Researcher: The target is a DUF433 domain-containing protein from Cyanophyceae. Its site mixes aromatic and aliphatic side chains with charged groups and exposed loop backbone, so a binder has to cover greasy surface without leaving polar atoms buried and unpaired. The starting design is a 73-residue minibinder with three helices.

Target sequence: MNAKLVNSLVQIIESLTPEEQSLLFERLHNNTIQVTPGVCGGQPRIRNTRIPVWTLVAFRQQGADDEELLRNYPTLNPADLSATWLYYEQHREECDRVIASLNEDRDD

Starting binder sequence: SAREQSEAIEDRISELLNELFSGRLSPADRRRVKRQIREAAREFIRVADRAGLASRAMRRMARNGKFNFRNAQ

Computed backbone of the complex, before any changes:
Amino acid sequence: MNAKLVNSLVQIIESLTPEEQSLLFERLHNNTIQVTPGVCGGQPRIRNTRIPVWTLVAFRQQGADDEELLRNYPTLNPADLSATWLYYEQHREECDRVIASLNEDRDD
Amino acid sequence: SAREQSEAIEDRISELLNELFSGRLSPADRRRVKRQIREAAREFIRVADRAGLASRAMRRMARNGKFNFRNAQ
């Protein structure tokens, strides 16, 4: 643990205006969900991983909680999951369409 | 290792998604790629299960043969 670094970051953050602090926290959350052509088919994914938002949503809809997801995706942290759920709420129809499309199976 | 296997599966799903959303697949190829994605997700769960990490929810998805989505709201 680098407490000196953490203390310095706290001092920098405390010197920001409330508006600047809000922008910082928005940017930290927005940087969590990335859309990149050629990665995951351009689907939203977590940071620089190849873990799509819809995968995490699908597991949650089946009853997985955050602790279970973090165990199965050790590259993720709790803030990643928070950003994922926020993203899902803001893009529900799009995520639901992808999940439904992947479940669509013409088994006949 | 389990970690290496899981990462390889994530990479494979990424490539399959690239194919699916490319706009270049026939209807038959789209169905095949969707099945391959579901099979890869099941294999991810099997790797997690062998490592002692699989949840009840994850095992349920594997049993159903596809992503089985319920609105759990």
């Amino acid at each position: 643990m680098n407490a000196k670094l953490v203390n310095s970051l706290v001092q920098i953050i405390e010197s920001l205006t409330p508006e600047e602090q809000s922008l910082l926290f928005e940017r930290l959350h927005n940087n969590t969900i990335q859309v990149t052509p050629g990665v995951c088919g351009g689907q939203p994914r977590i940071r620089n991983t190849r873990i799509p938002v819809w995968t995490l949503v699908a597991f949650r809809q089946q009853g997985a909680d955050d602790e279970e997801l973090l165990r199965n995706y050790p590259t993720l942290n709790p803030a990643d999951l928070s950003a994922t759920w926020l993203y899902y709420e803001q893009h529900r129809e799009e995520c639901d369409r992808v999940i439904a499309s992947l479940n669509e199976d013409r088994d006949d | 290792s389990a970690r290496e296997q899981s990462e390889a599966i994530e990479d494979r799903i990424s490539e399959l998604l690239n194919e699916l959303f490319s706009g270049r697949l026939s209807p038959a190829d789209r169905r095949r790629v969707k099945r391959q994605i579901r099979e890869a997700a099941r294999e991810f769960i099997r790797v997690a299960d062998r490592a002692g990490l699989a949840s009840r929810a994850m095992r349920r998805m594997a049993r159903n043969g596809k992503f089985n989505f319920r609105n759990a709201q």

How do the two meet?

Modeller: All structures and outcomes here are computed rather than measured, with each mutation's effect inferred from how a predicted interface scores. The binder's first helix lies along the target loop around Cys40 and reaches Arg50. Its second helix spans the target from Asp105 to Tyr73, while its third helix and tail cover the region around target Phe59 and Gln62. This is our initial working design, and each new design is made from, and compared with, the best one so far.

Researcher: What do E10D, L17F and F69T do together?

Modeller: They are expected to reduce affinity greatly. In the first helix, binder Glu10 rests against target Ile51, and Leu17 against Cys40 and Trp54. In the tail, Phe69 covers target Ala58, Ile99 and Asn103. The new design cannot be placed reliably, so crowding at 17 and lost hydrophobic cover at 69 are only possible explanations.

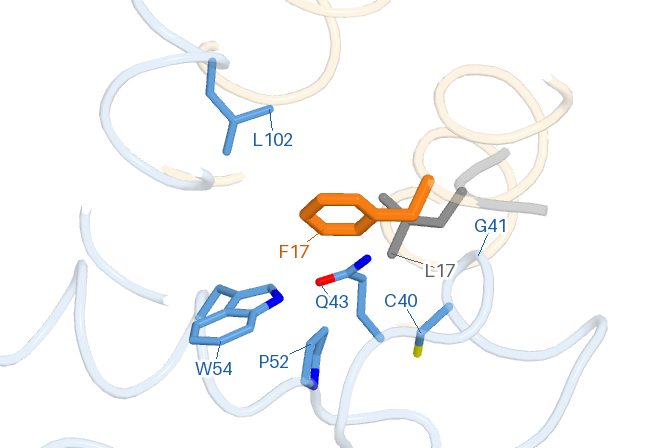
L17F near target Cys40, Trp54 and Leu102, with the old side chain in gray, the new one in orange and target residues in blue. In every panel, a dashed line is a polar contact in that particular model; a bond that most other predictions lack is treated as absent in the text.

Researcher: How about M58N with N68H?

Modeller: Computed binding goes down. Binder Met58, in the third helix, lies against target Phe59 and Asn72, and the backbone of tail residue Asn68 hydrogen-bonds to target Gln62. A short polar asparagine is plausibly a poor partner for an aromatic ring, but no dependable arrangement emerges, and the histidine could also be responsible.

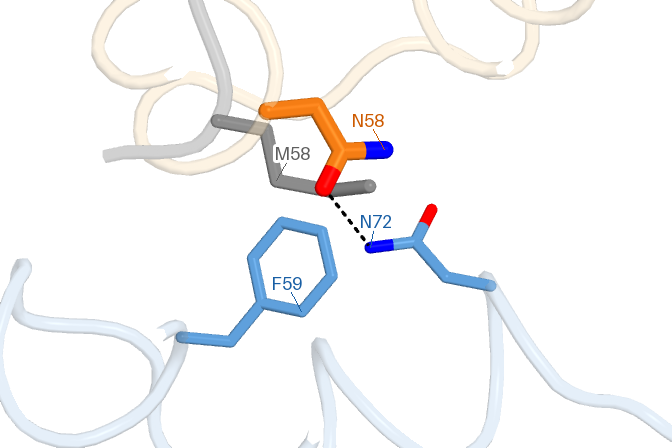
M58N beside target Phe59 and Asn72.

Researcher: And A41M with F69P?

Modeller: This pair is expected to enhance affinity greatly, and it becomes the working design. Binder Ala41, in the second helix, has no consistent partner, whereas methionine reaches target Trp54, Thr55 and Phe59. Its flexible, nonpolar chain is well suited to fitting between aromatic rings. Proline at 69 trades the phenylalanine's contacts for one with target Gln61. Elsewhere, binder Ile37 gains target Trp54, Phe44 gains Phe59, and Phe67 gains Leu102. Filling a hydrophobic gap is a likely explanation, although the two mutations are not separated here.

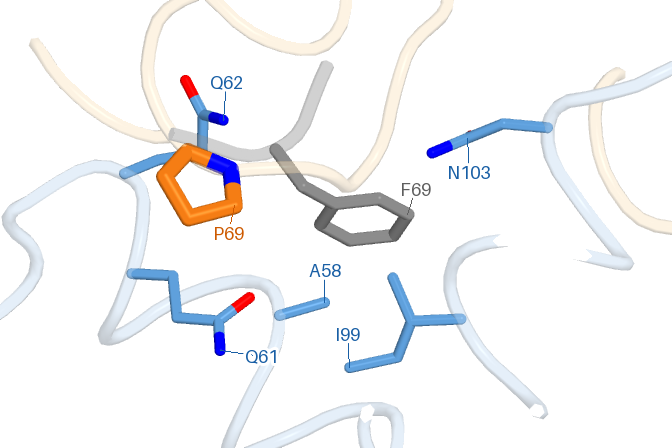
F69P among target Ala58, Gln61, Gln62, Ile99 and Asn103.

Researcher: From there, what happens with N18H, M41A and F67M?

Modeller: That design is expected to be a much weaker binder. Binder Asn18 normally hydrogen-bonds to the backbone of target Gly38 and Gly41, and Phe67, in the tail, nestles among target Trp54, Ala58, Ile99, Leu102 and Asn103. Both are altered just as position 41 loses its reach toward the aromatic rings. With no trustworthy placement, the loss cannot be divided among them.

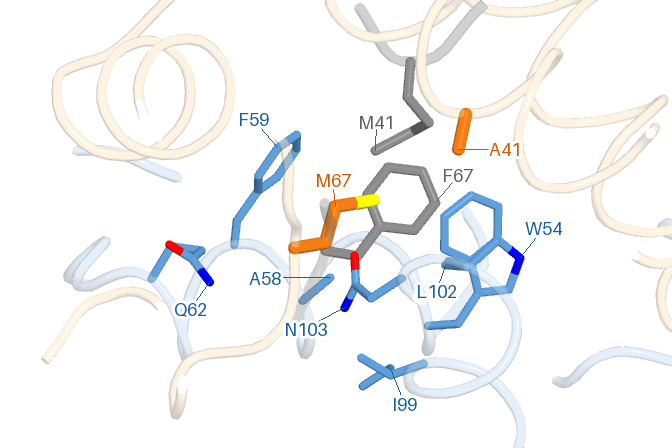
F67M and M41A around target Trp54, Phe59 and Leu102.

Researcher: What about R31S and F67L?

Modeller: Computed binding is essentially unchanged, so neither is carried forward. Binder Arg31, in the second helix, leans on target Asp105, which serine only grazes. Leucine at 67 gives up target Ala58 and Ile99 but retains Trp54, Leu102 and Asn103, including the backbone hydrogen bond to Asn103. An aromatic ring seems dispensable there.

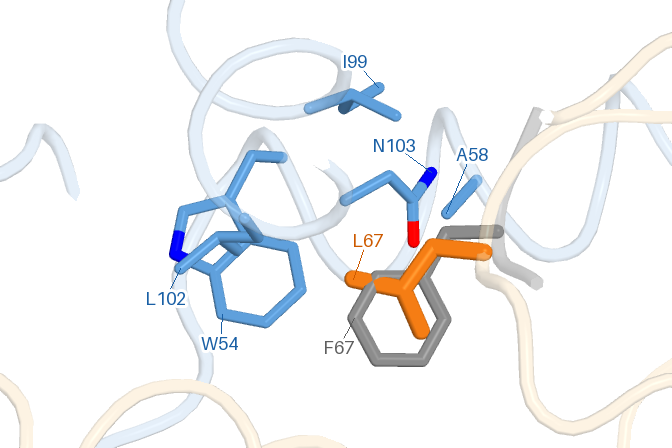
F67L with target Trp54, Ala58, Ile99, Leu102 and Asn103.

Researcher: How does the design with I13M, A48Q and S55E fare?

Modeller: It is far inferior by the score. Binder Ile13 and Ala48 only brush target Trp54 and Asn72, respectively, while Ser55, in the loop before the third helix, hydrogen-bonds to target Glu68. Glutamate at 55 would put two negative charges close together. That repulsion is an inference, since the new binding geometry is uncertain and the other two side chains also lengthen.

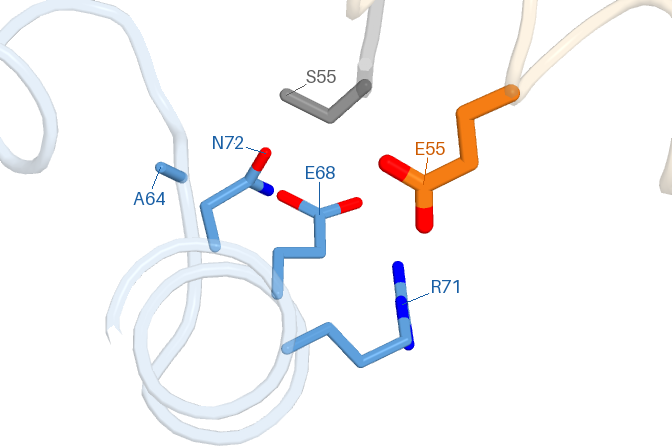
S55E near target Glu68, Arg71 and Asn72, with the variant laid onto the earlier design's pose.

Researcher: What follows from R3I, R35Y and I37M?

Modeller: They are predicted to destabilize the complex severely. Binder Arg3 and Arg35 lose only glancing contacts, with target Pro74 and Asp105. Methionine at 37, in the second helix, meets target Trp54 and Leu102 just as isoleucine does. These contacts do not explain so large a drop.

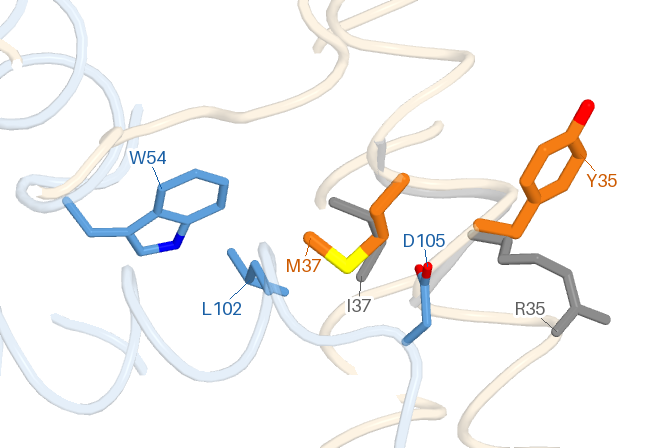
I37M and R35Y with target Trp54, Leu102 and Asp105.

Researcher: And S14D, M41A and F67L?

Modeller: Computed binding goes down sharply, and the binder finds no reliable position. Its Ser14, in the first helix, fits against target Cys40 and Arg50 and hydrogen-bonds to the Cys40 backbone. Aspartate is larger, charged and lacks serine's hydroxyl donor, while alanine at 41 cannot reach as methionine does. Since F67L is tolerated alongside R31S, suspicion falls on the other two mutations.

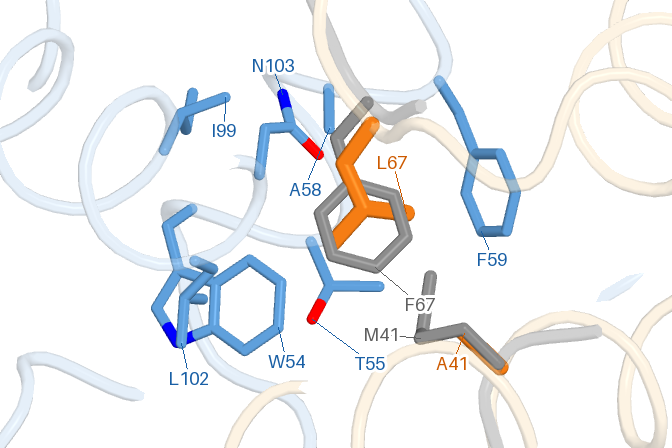
F67L and M41A near target Trp54, Thr55, Phe59 and Leu102.

Researcher: What is the result of I37F with G65N?

Modeller: A large reduction in affinity is expected. Phenylalanine at 37 still meets target Trp54 and Leu102, and loop position 65 has no lasting contact either way. The surroundings shift, however: binder Met41 loses target Thr55, Glu10 loses Ile51, and Leu17 gains Leu102. Binder Lys34 stops resting on target Ser101 and gains a hydrogen bond to the Glu104 backbone. The bulky ring may displace the helices, or losing glycine may strain the loop.

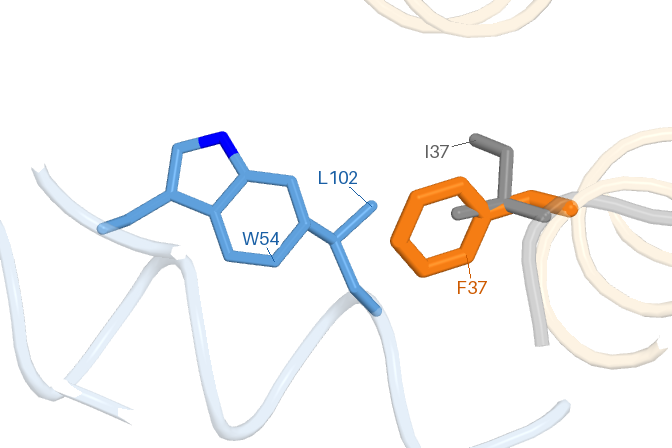
I37F beside target Trp54 and Leu102.

Researcher: How about R3A and M41G?

Modeller: This is expected to be a far weaker binder. Position 3 loses its faint contact with target Pro74, and glycine at 41 gives up Trp54, Thr55 and Phe59. Binder Ile37, Phe44 and Glu10 also part from target Trp54, Phe59 and Tyr73, respectively. Glycine probably leaves a hollow and makes the helix less stable, though a contribution from R3A cannot be excluded.

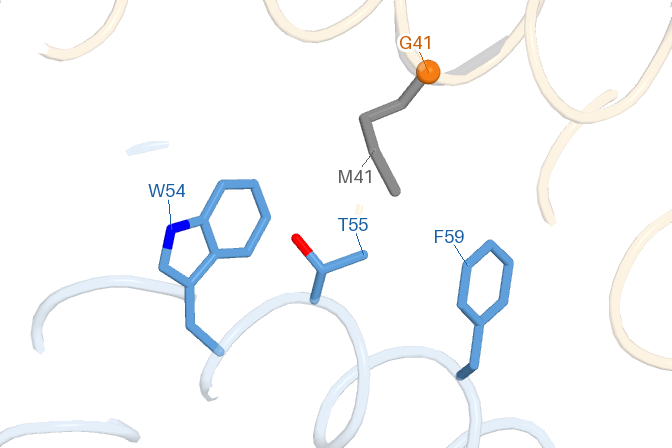
M41G facing target Trp54, Thr55 and Phe59.

Researcher: What do D11S and L53H change?

Modeller: Predicted affinity stays about level, and the working design stands. Binder Asp11 forms a salt bridge with target Arg50, which serine hardly reaches. Loop residue 53 hydrogen-bonds to target Asn72 through its backbone, so histidine preserves that link. The backbone of binder Phe67 also gains a hydrogen bond to target Gln62. The salt bridge appears expendable in this combination.

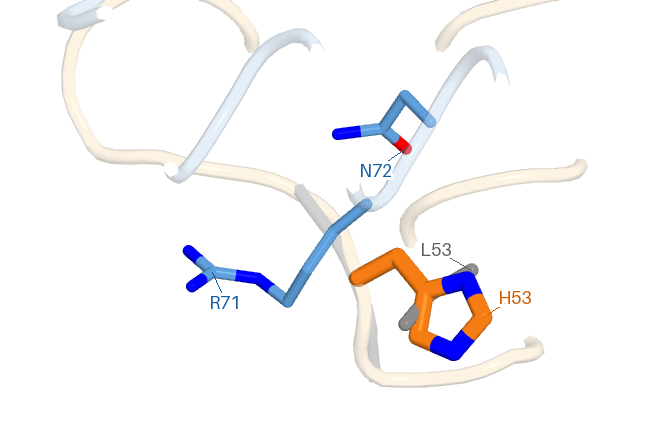
L53H next to target Arg71 and Asn72.

Researcher: And F21Y, K66R and F67L?

Modeller: Together they are predicted to stabilize the complex, and all three enter the working design. Tyrosine at 21, in the first helix, keeps the ring against target Gly41 and Gln43, where its hydroxyl may suit the polar surroundings. Binder Lys66 only skims target Gln62 and Asn103, whereas arginine settles against Asn103. Leu67 holds target Trp54, Leu102 and Asn103, while binder Asn68 gains Ile99 and Pro69 gains Gln62. F67L brings no gain with R31S, so the benefit may come from the other mutations or from the combination.

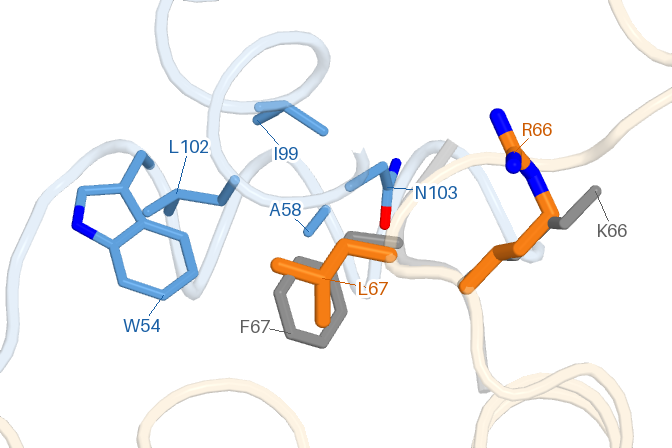
F67L and K66R with target Trp54, Ile99, Leu102 and Asn103.

Researcher: On that background, what about E10I, R46Y and N68S?

Modeller: The design is comparable by the score and is not adopted. Isoleucine at 10 keeps glutamate's contacts with target Ile51 and Tyr73 and adds Arg50. Position 46, in the second helix, has no regular partner before or after. Serine at 68 retains the hydrogen bond to target Asn103, leaves Ile99 and bonds through its backbone to Gln62. Binder Arg38 loses target Asn103, so small gains and losses may cancel.

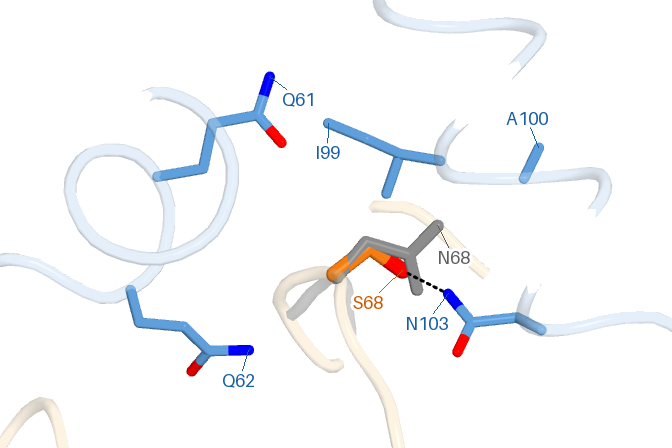
N68S near target Gln62, Ile99 and Asn103.

Researcher: What if N68S is paired with I13Q?

Modeller: No clear change in affinity is expected, and the working design is kept. Glutamine at 13, in the first helix, lies more fully against target Trp54 than isoleucine does. Ser68 touches target Gln61 instead of Ile99 and still hydrogen-bonds to Asn103. Binder Ile37 gains target Leu102, but Glu10 loses Tyr73 and Arg38 loses Asn103.

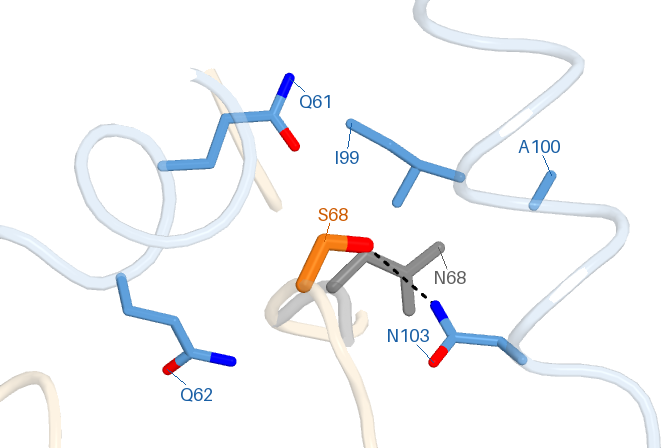
N68S beside target Gln61, Ile99 and Asn103.

Researcher: And just E10I with N68S?

Modeller: Computed binding holds about steady, so the pair is left behind. Ile10 again adds target Arg50, but Ser68 now has only fleeting contacts, without the hydrogen bond to target Asn103. Binder Leu53 gains target Arg71, and Ala57 loses Ala64. This suggests that the hydrogen bond from position 68 is not essential.

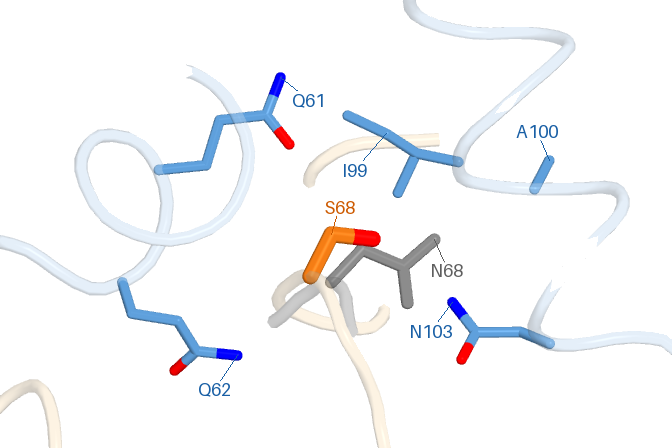
N68S among target Gln61, Gln62, Ile99 and Asn103.

Researcher: How do Y21K and I45Q fare?

Modeller: They are predicted to destabilize the complex markedly. Binder Tyr21 lies over target Gly41 and Gln43, and Ile45, in the second helix, meets target Phe59. Lysine replaces a flat ring with a charged chain, and glutamine puts an amide where a hydrocarbon covers an aromatic ring. Either could be costly, but the new placement is too uncertain to tell.

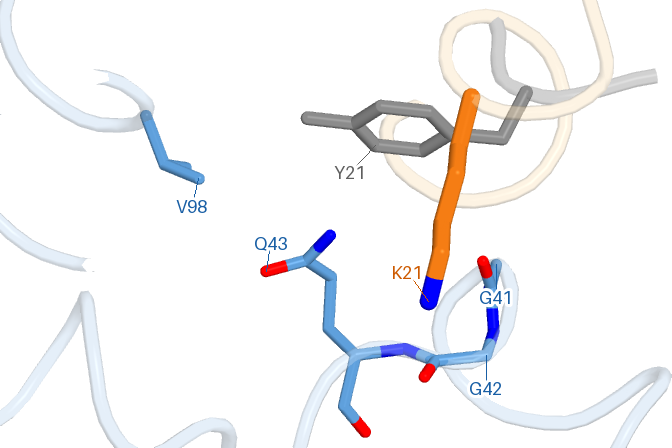
Y21K near target Gly41, Gln43 and Val98, with the variant laid onto the earlier design's pose.

Researcher: What about Q5E with E10I?

Modeller: It is expected to be a similar binder, and the working design remains. Position 5, early in the first helix, makes no persistent contact as either residue. Ile10 meets target Arg50 as well as Ile51 and Tyr73, which suggests that glutamate's carbon chain matters more here than its charge.

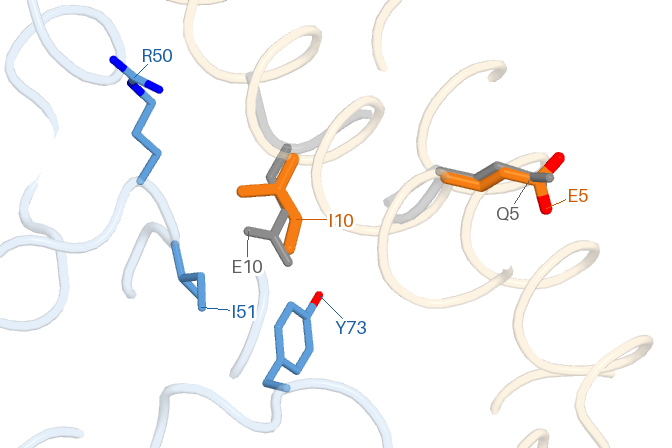
E10I and Q5E with target Arg50, Ile51 and Tyr73.

Researcher: And E10I, I13Q and N68S combined?

Modeller: The predicted stability of the complex hardly moves, and none is kept. Ile10 adds target Arg50, Gln13 rests on Trp54, and Ser68 hydrogen-bonds to Asn103 but leaves Ile99. Binder Ser55 gains a backbone hydrogen bond to target Glu68, while Arg38 loses Asn103. These tolerated mutations do not add up to a gain.

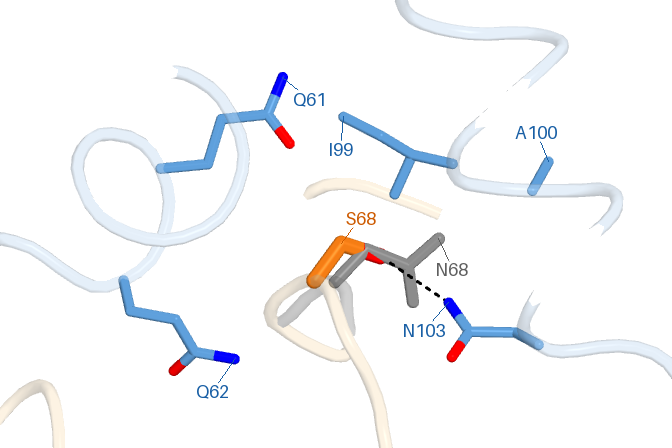
N68S with target Gln61, Ile99, Ala100 and Asn103.

Researcher: Which design is best overall?

Modeller: The one carrying A41M and F69P together with F21Y, K66R and F67L. It is expected to be a much stronger binder than the start, and its interface is predicted with confidence.

Its sequence is: SAREQSEAIEDRISELLNELYSGRLSPADRRRVKRQIREAMREFIRVADRAGLASRAMRRMARNGRLNPRNAQ

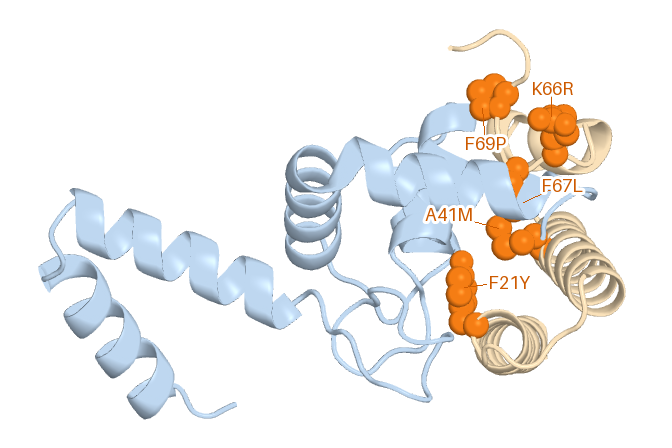
The whole final complex, with the target in pale blue, the binder in pale orange and side chains that differ from the start as orange spheres.

Researcher: So what does this target want from a binder?

Modeller: The predictions favor well-fitted hydrophobic cover over target Trp54, Phe59 and Leu102. That means methionine at binder position 41, surrounded by Leu17, Ile37, Phe44, Ile45, Met58 and Met61, with leucine or phenylalanine at 67. Along the target's Cys40 loop, they favor the small hydrogen-bonding Ser14 and Asn18 and an aromatic ring at 21. The best design also sets basic Arg30, Lys34 and Arg38 against the target's acidic end, with Arg66 and Pro69 in its tail. Binder positions 11, 31 and 53 appear more forgiving, as do isoleucine at 10, glutamine at 13 and serine at 68.

Because mutations come in groups, the cautions are inferences. The predictions disfavor designs that shrink position 41, put phenylalanine at 17, replace Ile37 with methionine or phenylalanine, make 45 or 58 polar, put lysine at 21, or place an acid at 14 or 55.